The target is a TonB family protein from Bacteroidota.

Target sequence: MYLKKILMGLILGLGISLIANQAKAQETVQKQVEEMPVPPGGMEGFTKYMIENLKYPAAAKEANIQGMVMVTFVVRADGSVDTIEVLRGIGGGCDEEAVRVVAESGKWTPGKNGGKAVATQMTLPIQFKI

Starting minibinder sequence: QDLLDPNAIWVIEDDKGRMRIGEPKPNPDGTVTFYVYEYDPDDDDNDLTPKKYTKEEFEALLQ

Here is the predicted structure of the unmutated complex.
């Protein structure tokens, strides 16, 4: 009787710790949500951030590189941005600049389903023109 | 695959280093308004108030 109670307590303690670790590592990323993530300062604030911080790479200008860079990223339930990937790039440093601008954009308002914050996958196409 | 996502942001630089960023905003009637920010690196007094362009006006700006 006593040994069984002690063993049950230890198993519950270990199980709770493992569940918490795996839940953190397995946050489900949604591609469609009822409320989309919002960048810091809203769309207007994000565009002002872009004009003040994005640089058309000199190498890209010299090589006449233009086109669309498609960046995907995850806005987490806590508003942090990670998992930043280039789905389509054009080179010349544009891909890296697009990634940098997204990475440094700050804390987002997370996407929501049923009023609950969820991790949301975002796609941001940036068209470079000269 | 061109294909402009409704959230595509335009980064435009001319041969004098002046930049424009165009942000499309869909309207309820299905049209799109482009909010265009202009920045001149040689000007210390840039006004970052965006100008509103119709889709046709913005396309003309690109050419």
């Amino acid at each position: 009787m006593y040994l069984k109670k002690i063993l049950m307590g230890l198993i519950l303690g270990l199980g709770i710790s493992l569940i918490a670790n795996q839940a953190k590592a397995q946050e489900t990323v949604q591609k469609q949500v009822e409320e989309m993530p919002v960048p810091p300062g809203g769309m207007e604030g994000f565009t002002k951030y872009m004009i003040e911080n994005l640089k058309y790479p000199a190498a890209a200008k010299e090589a006449n590189i233009q086109g669309m860079v498609m960046v995907t990223f995850v806005v987490r339930a806590d508003g942090s941005v990670d998992t930043i990937e280039v789905l389509r790039g054009i080179g010349g440093g544009c891909d890296e600049e697009a990634v940098r601008v997204v990475a440094e954009s700050g804390k987002w308002t997370p996407g929501k389903n049923g009023g609950k914050a969820v991790a949301t996958q975002m796609t941001l196409p940036i068209q470079f023109k000269i | 695959q061109d294909l402009l996502d409704p959230n595509a942001i335009w980064v435009i630089e001319d041969d004098k280093g002046r930049m424009r960023i165009g942000e499309p905003k869909p309207n309820p009637d299905g049209t799109v308004t482009f909010y265009v920010y202009e920045y001149d690196p040689d000007d210390d007094d840039n006004d970052l108030t965006p100008k509103k362009y119709t889709k046709e006006e913005f396309e003309a700006l690109l050419q």

Every structure and every effect on binding described here is computed, not measured.

Mutant 1: Trp10Tyr with Leu62Met in the binder is predicted to strengthen binding greatly. Position 10, on the binder's first strand, moves from the target's Gln127 to Pro125. Helix position 62 gives up its packing and backbone hydrogen bond with target Lys129, and only grazes Met68 and Gln127.

The larger change is that the strand slides along its partner. Binder Ile9 now makes backbone hydrogen bonds with target Thr123 instead of Pro125 and Gln127, and binder Asn7 reaches Lys31, Met36 and Thr123. This new alignment may explain the gain, though neither mutation is tested alone here. Both are carried forward.

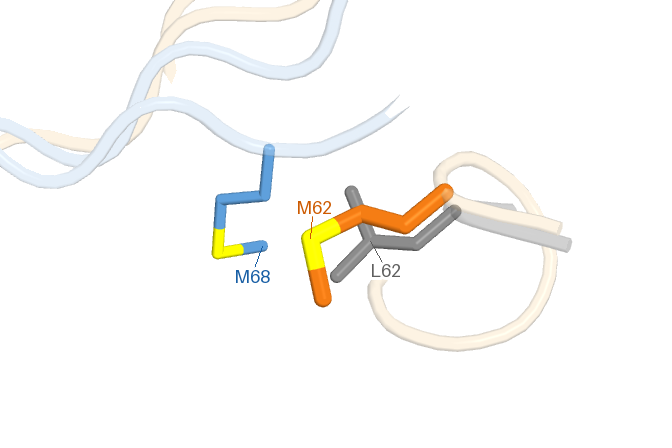
Leu62Met near target Met68, with the old binder laid onto the new pose; old side chains are gray, new ones orange and target residues blue. In every panel, a dashed line is a polar contact in that particular model; some don't hold up in repeat predictions, and the text doesn't count them.

The thing to know about mutant 2, Asn7Ser with Tyr39Trp, is that it is predicted to weaken the interaction greatly. The binder's loop residue Asn7 hydrogen-bonds to the target backbone at Lys31, Gln121 and Thr123 and packs against Met36 and Met122, while Tyr39, on the third strand, rests on target Ile51. The mutant has no reliable pose, so its contacts are unknown. Serine may be too short or tryptophan too bulky, and neither is kept.

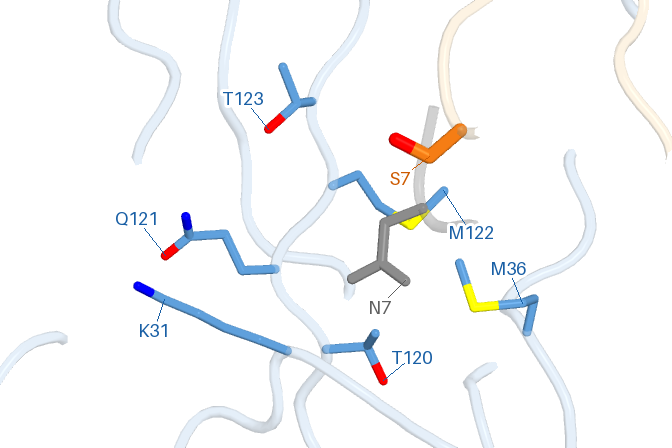
Asn7Ser beside target Lys31, Met36 and Thr120 through Thr123.

Mutant 3, with Ile9Glu, Val11Asn and Asp14Gln, is expected to bind far less avidly than the best design so far. Binder Ile9 sits among the target's Met43, Phe46, Trp108 and Leu124, Val11 lies against Met50 and Ile126, and Asp14 touches Lys129. No dependable pose emerges after the change. Burying polar groups in such greasy surroundings means stripping away their water, a plausible cost, but the change at 14 could matter too. All three are dropped.

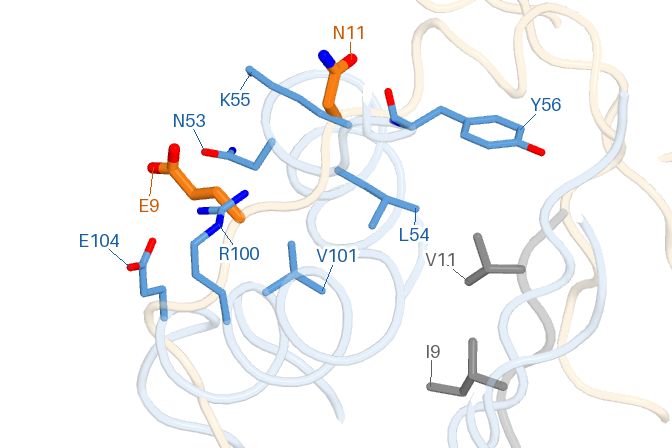
Ile9Glu and Val11Asn, with the mutant laid onto the earlier pose and target Asn53 through Tyr56, Arg100, Val101 and Glu104 drawn.

Mutant 4: Ala8Gly with Met19Arg is computed to weaken binding sharply. Binder Ala8 packs on target Thr123, whereas glycine only brushes it and Met36. On the second strand, Met19 covers the target's Met50, Ile51 and Leu54. Arginine keeps the packing on Ile51 and hydrogen-bonds to the backbone of Ile51 and Leu54, while binder Ile21 loses Met50. A charge beside this nonpolar patch may be costly, or glycine may loosen the loop leading into the first strand. The pair is discarded.

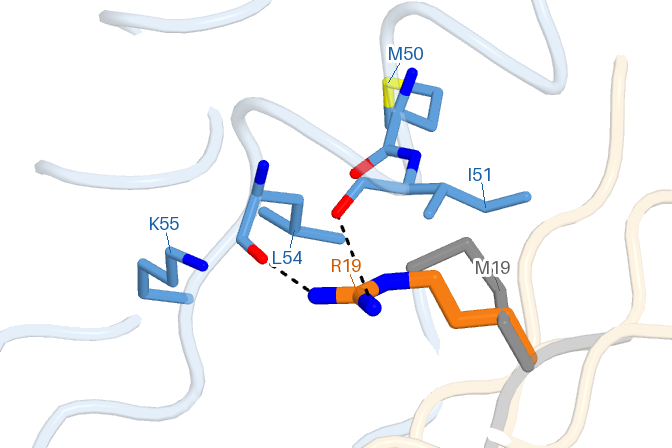
Met19Arg beside target Met50, Ile51, Leu54 and Lys55.

The thing to know about mutant 5, Asp14Glu, is that it greatly weakens the predicted interaction. Asp14, at the end of the binder's first strand, packs against target Lys129, and with glutamate the complex has no trustworthy pose. The charge is the same and the side chain just one carbon longer, so that contact does not explain the loss. Aspartate might help shape the turn that follows, and it stays.

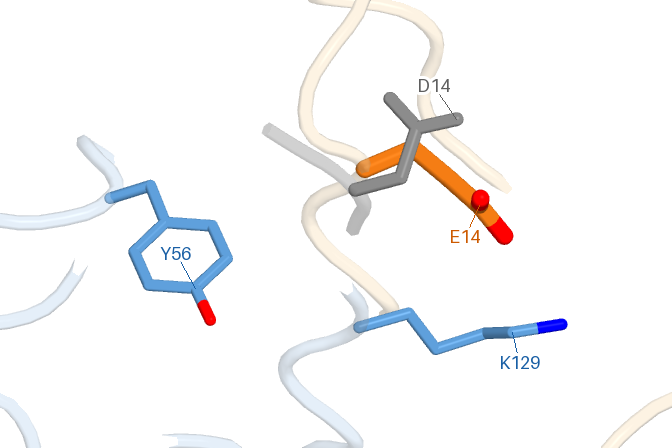
Asp14Glu near target Tyr56 and Lys129, with the mutant laid onto the earlier pose.

With Glu13Ile and Tyr39Arg, mutant 6 is expected to bind about as avidly as the best design so far. Binder Glu13 packs on target Leu54 and hydrogen-bonds to the backbone of Tyr56. Isoleucine gives up that bond, adds packing on Lys55 and Phe128, and preserves the strand pairing with Gln127 and Lys129. Arg39 still touches target Ile51 and adds Thr47. The mutations may each be neutral or may cancel, and neither is adopted.

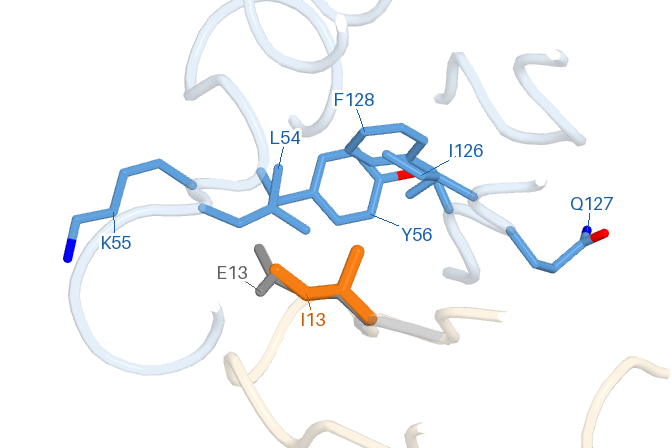
Glu13Ile among target Leu54 through Tyr56 and Ile126 through Phe128.

Mutant 7: Glu13Leu in the binder is predicted to strengthen binding. Leucine also gives up the hydrogen bond to target Tyr56, but it packs against that residue along with Leu54, Lys55 and Phe128, and the strand pairing holds. Because this mutation comes alone, the lesson is cleaner: this largely nonpolar site seems to gain more from a fitting hydrocarbon side chain than from a carboxylate with a hydrogen bond. Leu13 is carried forward.

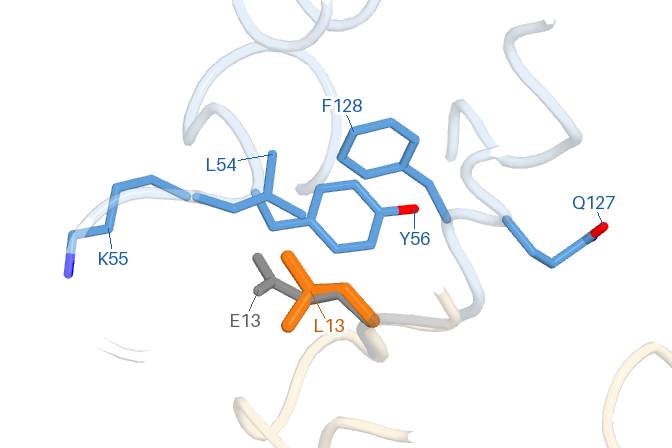
Glu13Leu among target Leu54, Lys55, Tyr56, Gln127 and Phe128.

The thing to know about mutant 8, Asp5Asn with Arg20Tyr, is that it leaves the predicted interaction essentially alone. At binder loop position 5, a hydrogen bond to target Thr123 becomes simple packing. Position 20, on the second strand, has no lasting target contact with either side chain. The hydrogen bond looks dispensable, perhaps because water is an equally good partner. The design stays as it is.

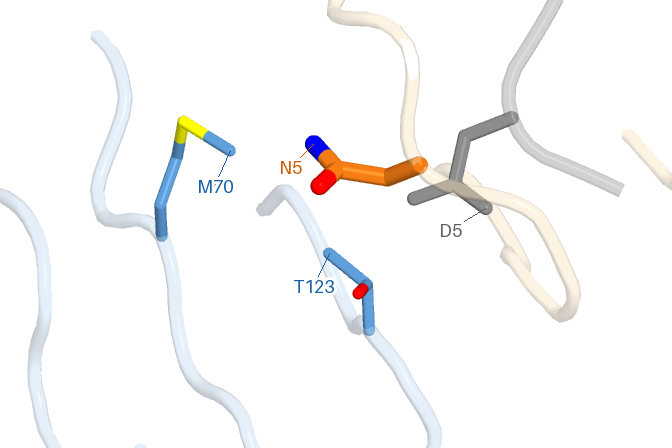
Asp5Asn near target Met70 and Thr123.

Mutant 9, combining Asn7Pro, Met19Tyr and Met62Leu, is expected to bind about as avidly as the best design so far. Binder Pro7 loses the hydrogen bonds to target Lys31 and Gln121, but packs on Met36, Thr120 and Met122 and keeps the backbone bond with Thr123. Tyr19 packs on target Met50 and Ile51 and hydrogen-bonds to the backbone of Ile51 and Leu54, while Leu62 settles against Met68. Asn7's side-chain bonds therefore seem replaceable, so losing them may not be the whole story of mutant 2. None of the three is retained.

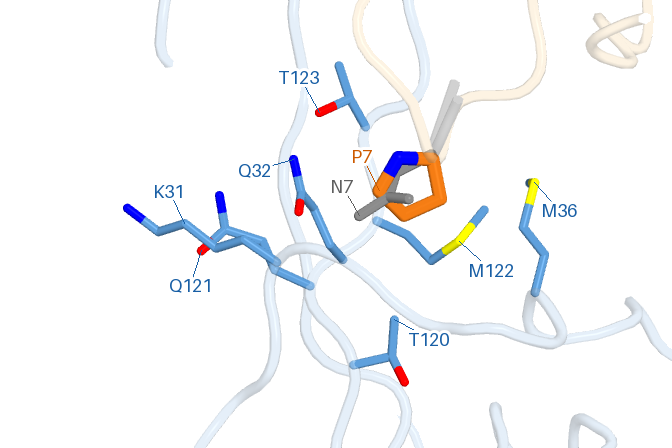
Asn7Pro beside target Lys31, Gln32, Met36 and Thr120 through Thr123.

Mutant 10: Leu13Asp in the binder is computed to weaken binding. Aspartate keeps the backbone pairing with target Gln127 and Lys129, but of leucine's packing partners it holds only Leu54, losing Lys55, Tyr56 and Phe128. A short, charged side chain probably leaves this site underfilled, which agrees with the earlier preference for leucine over glutamate. Leu13 stays.

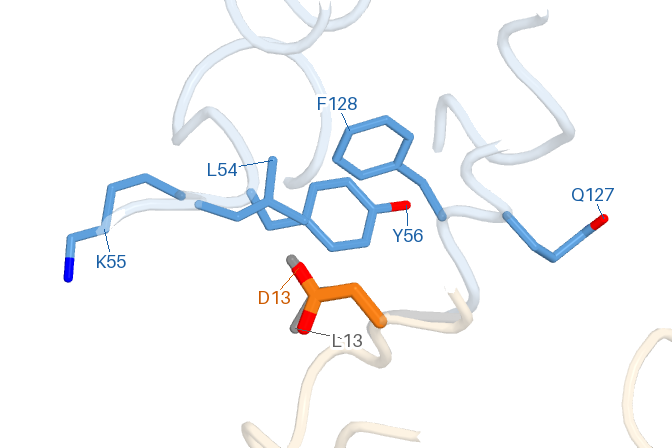
Leu13Asp among target Leu54, Lys55, Tyr56, Gln127 and Phe128.

The thing to know about mutant 11, with Leu4Asp, Met19Ile and Arg20Tyr, is that it is predicted to strengthen the interaction. Binder positions 4 and 20 make no consistent target contact before or after, and Ile19 touches only Ile51, where methionine also reaches Met50 and Leu54. Binder Val11 gains target Leu124, but Asp5 and Asn7 lose hydrogen bonds. These contacts do not account for the gain. Isoleucine and tyrosine both suit strands and might steady the binder's own sheet, though no single mutation can be credited. All three are carried forward.

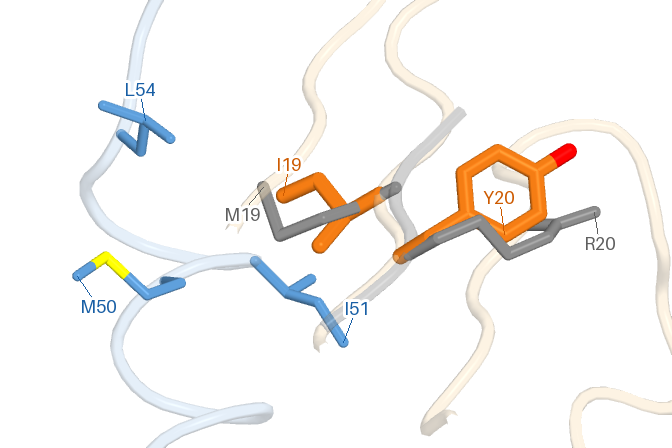
Met19Ile and Arg20Tyr, with target Met50, Ile51 and Leu54.

Mutant 12, with Leu13Trp, Tyr37Leu and Leu48Gln, is expected to bind far less avidly than the best design so far. Binder Trp13 touches the same target residues as leucine does. On the third strand, position 37 keeps target Met43 but trades Thr47 for Glu44, and loop position 48 goes from packing on Glu44 and Lys48 to skimming Glu44. Binder Asp15 and Gln63 also lose their backbone bonds with target Lys129. Tryptophan may crowd that end of the strand, or the binder's hold on the target helix may suffer. The set is dropped.

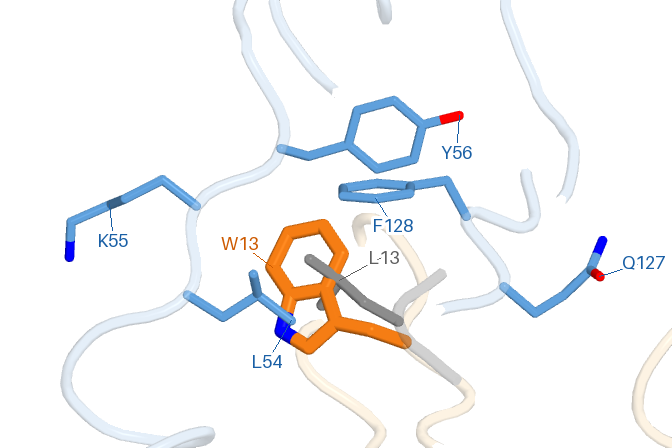
Leu13Trp among target Leu54, Lys55, Tyr56, Gln127 and Phe128.

Mutant 13: Val11Ala in the binder leaves predicted binding about as it is. Alanine loses target Leu124 but still touches Ile126, and the backbone bonds to Pro125 and Gln127 remain. This position seems to contribute through its main chain more than its bulk, although that does not show it could accept the polar asparagine of mutant 3. Valine is kept.

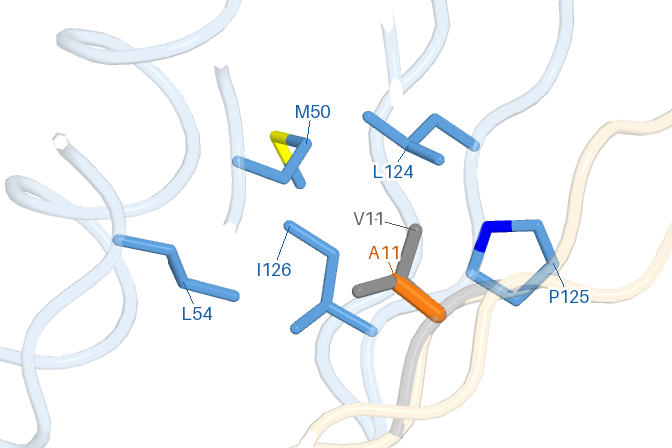
Val11Ala near target Met50, Leu54, Leu124, Pro125 and Ile126.

The thing to know about mutant 14, Met62Leu, is that it leaves the computed interaction much the same. Both side chains pack from the binder's helix onto target Met68 and Gln127, as might be expected of similarly sized nonpolar residues. Since this undoes half of mutant 1, it hints that Trp10Tyr matters more there, although the rest of the binder has since changed. Met62 remains.

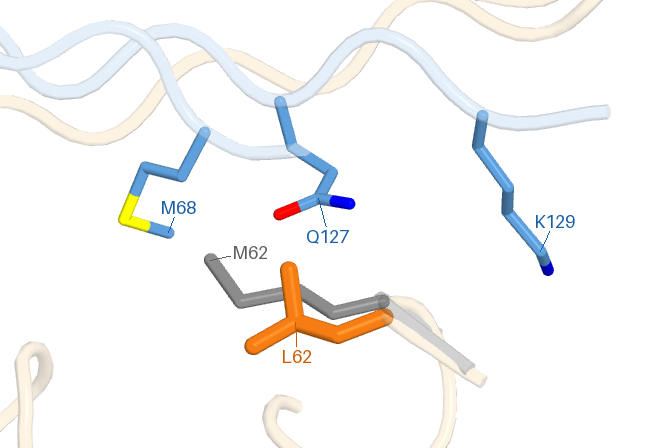
Met62Leu beside target Met68, Gln127 and Lys129.

With Asp2Pro, mutant 15 is expected to bind about as avidly as the best design so far. Near the binder's N terminus, a salt bridge to target Arg88 gives way to packing on Met68. Salt bridges from flexible ends often contribute little, and the new packing may cover any loss. Asp2 stays.

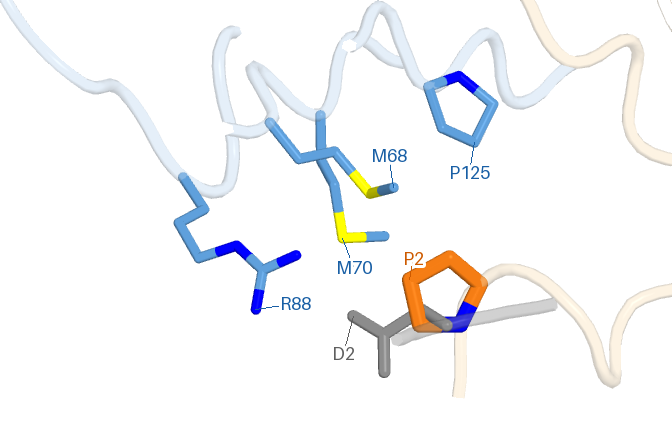
Asp2Pro near target Met68, Met70, Arg88 and Pro125.

Mutant 16: Ile19Tyr in the binder is predicted to leave binding roughly unchanged. Tyrosine keeps target Ile51, adds Met50 and hydrogen-bonds to the backbone of Ile51 and Leu54. Meanwhile binder Val11 loses Leu124, Leu13 loses Phe128 and Ile21 loses Thr47, so gains at one position may be paid for by its neighbors. Isoleucine is retained.

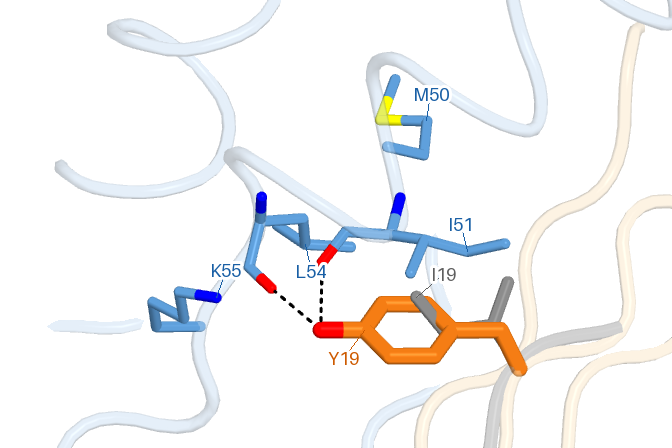
Ile19Tyr beside target Met50, Ile51, Leu54 and Lys55.

The thing to know about mutant 17, with Asp2Tyr, Leu13Asp and Asp14Ile, is that it is predicted to weaken the interaction greatly. Binder Tyr2 loses the salt bridge to target Arg88 without finding another partner, Asp13 again sheds Lys55, Tyr56 and Phe128, and Ile14 still touches Lys129. Binder Asn7 regains hydrogen bonds, while Ile9 loses target Pro39. Leu13Asp is unfavorable on its own, and replacing Asp14 plausibly adds to the damage. None is kept.

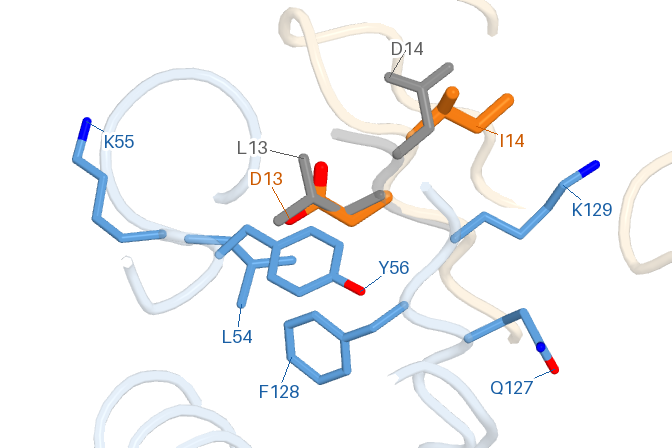
Leu13Asp and Asp14Ile, with target Leu54 through Tyr56 and Gln127 through Lys129.

The best design overall is mutant 11, which carries Leu4Asp, Trp10Tyr, Glu13Leu, Met19Ile, Arg20Tyr and Leu62Met. Its interface is modelled with confidence, and it is predicted to bind far better than the starting design.

Final sequence: QDLDDPNAIYVILDDKGRIYIGEPKPNPDGTVTFYVYEYDPDDDDNDLTPKKYTKEEFEALMQ

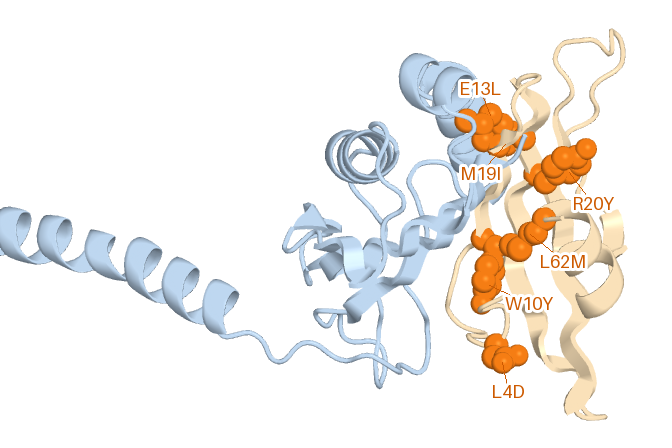
The final complex, with the target pale blue, the binder pale orange and side chains that differ from the start as orange spheres.

The predictions favor a binder that pairs its backbone with the target's strand from Thr123 to Lys129, through binder positions 9, 11, 13 and 15. Along that strand they favor isoleucine at 9 among the target's Phe46, Trp108 and Leu124, tyrosine at 10 over Pro125, valine or alanine at 11, and leucine at 13 against Leu54, Tyr56 and Phe128. Aspartate is the safest choice at 14, since every mutant that replaces it fares far worse. Binder Ile19, Ile21, Tyr37, Tyr39 and Leu48 cover the target helix from Met43 to Ile51, with tyrosine also accepted at 19, and either methionine or leucine serves at 62.

The predictions argue against acidic residues at 13 and, less certainly because the mutations come in groups, against polar residues at 9 and 11, glycine at 8, arginine at 19, tryptophan at 13 or 39, serine at 7, leucine at 37 and glutamine at 48. The polar contacts of binder positions 2, 5 and 7 appear negotiable, so strand pairing and well-fitted nonpolar side chains deserve priority.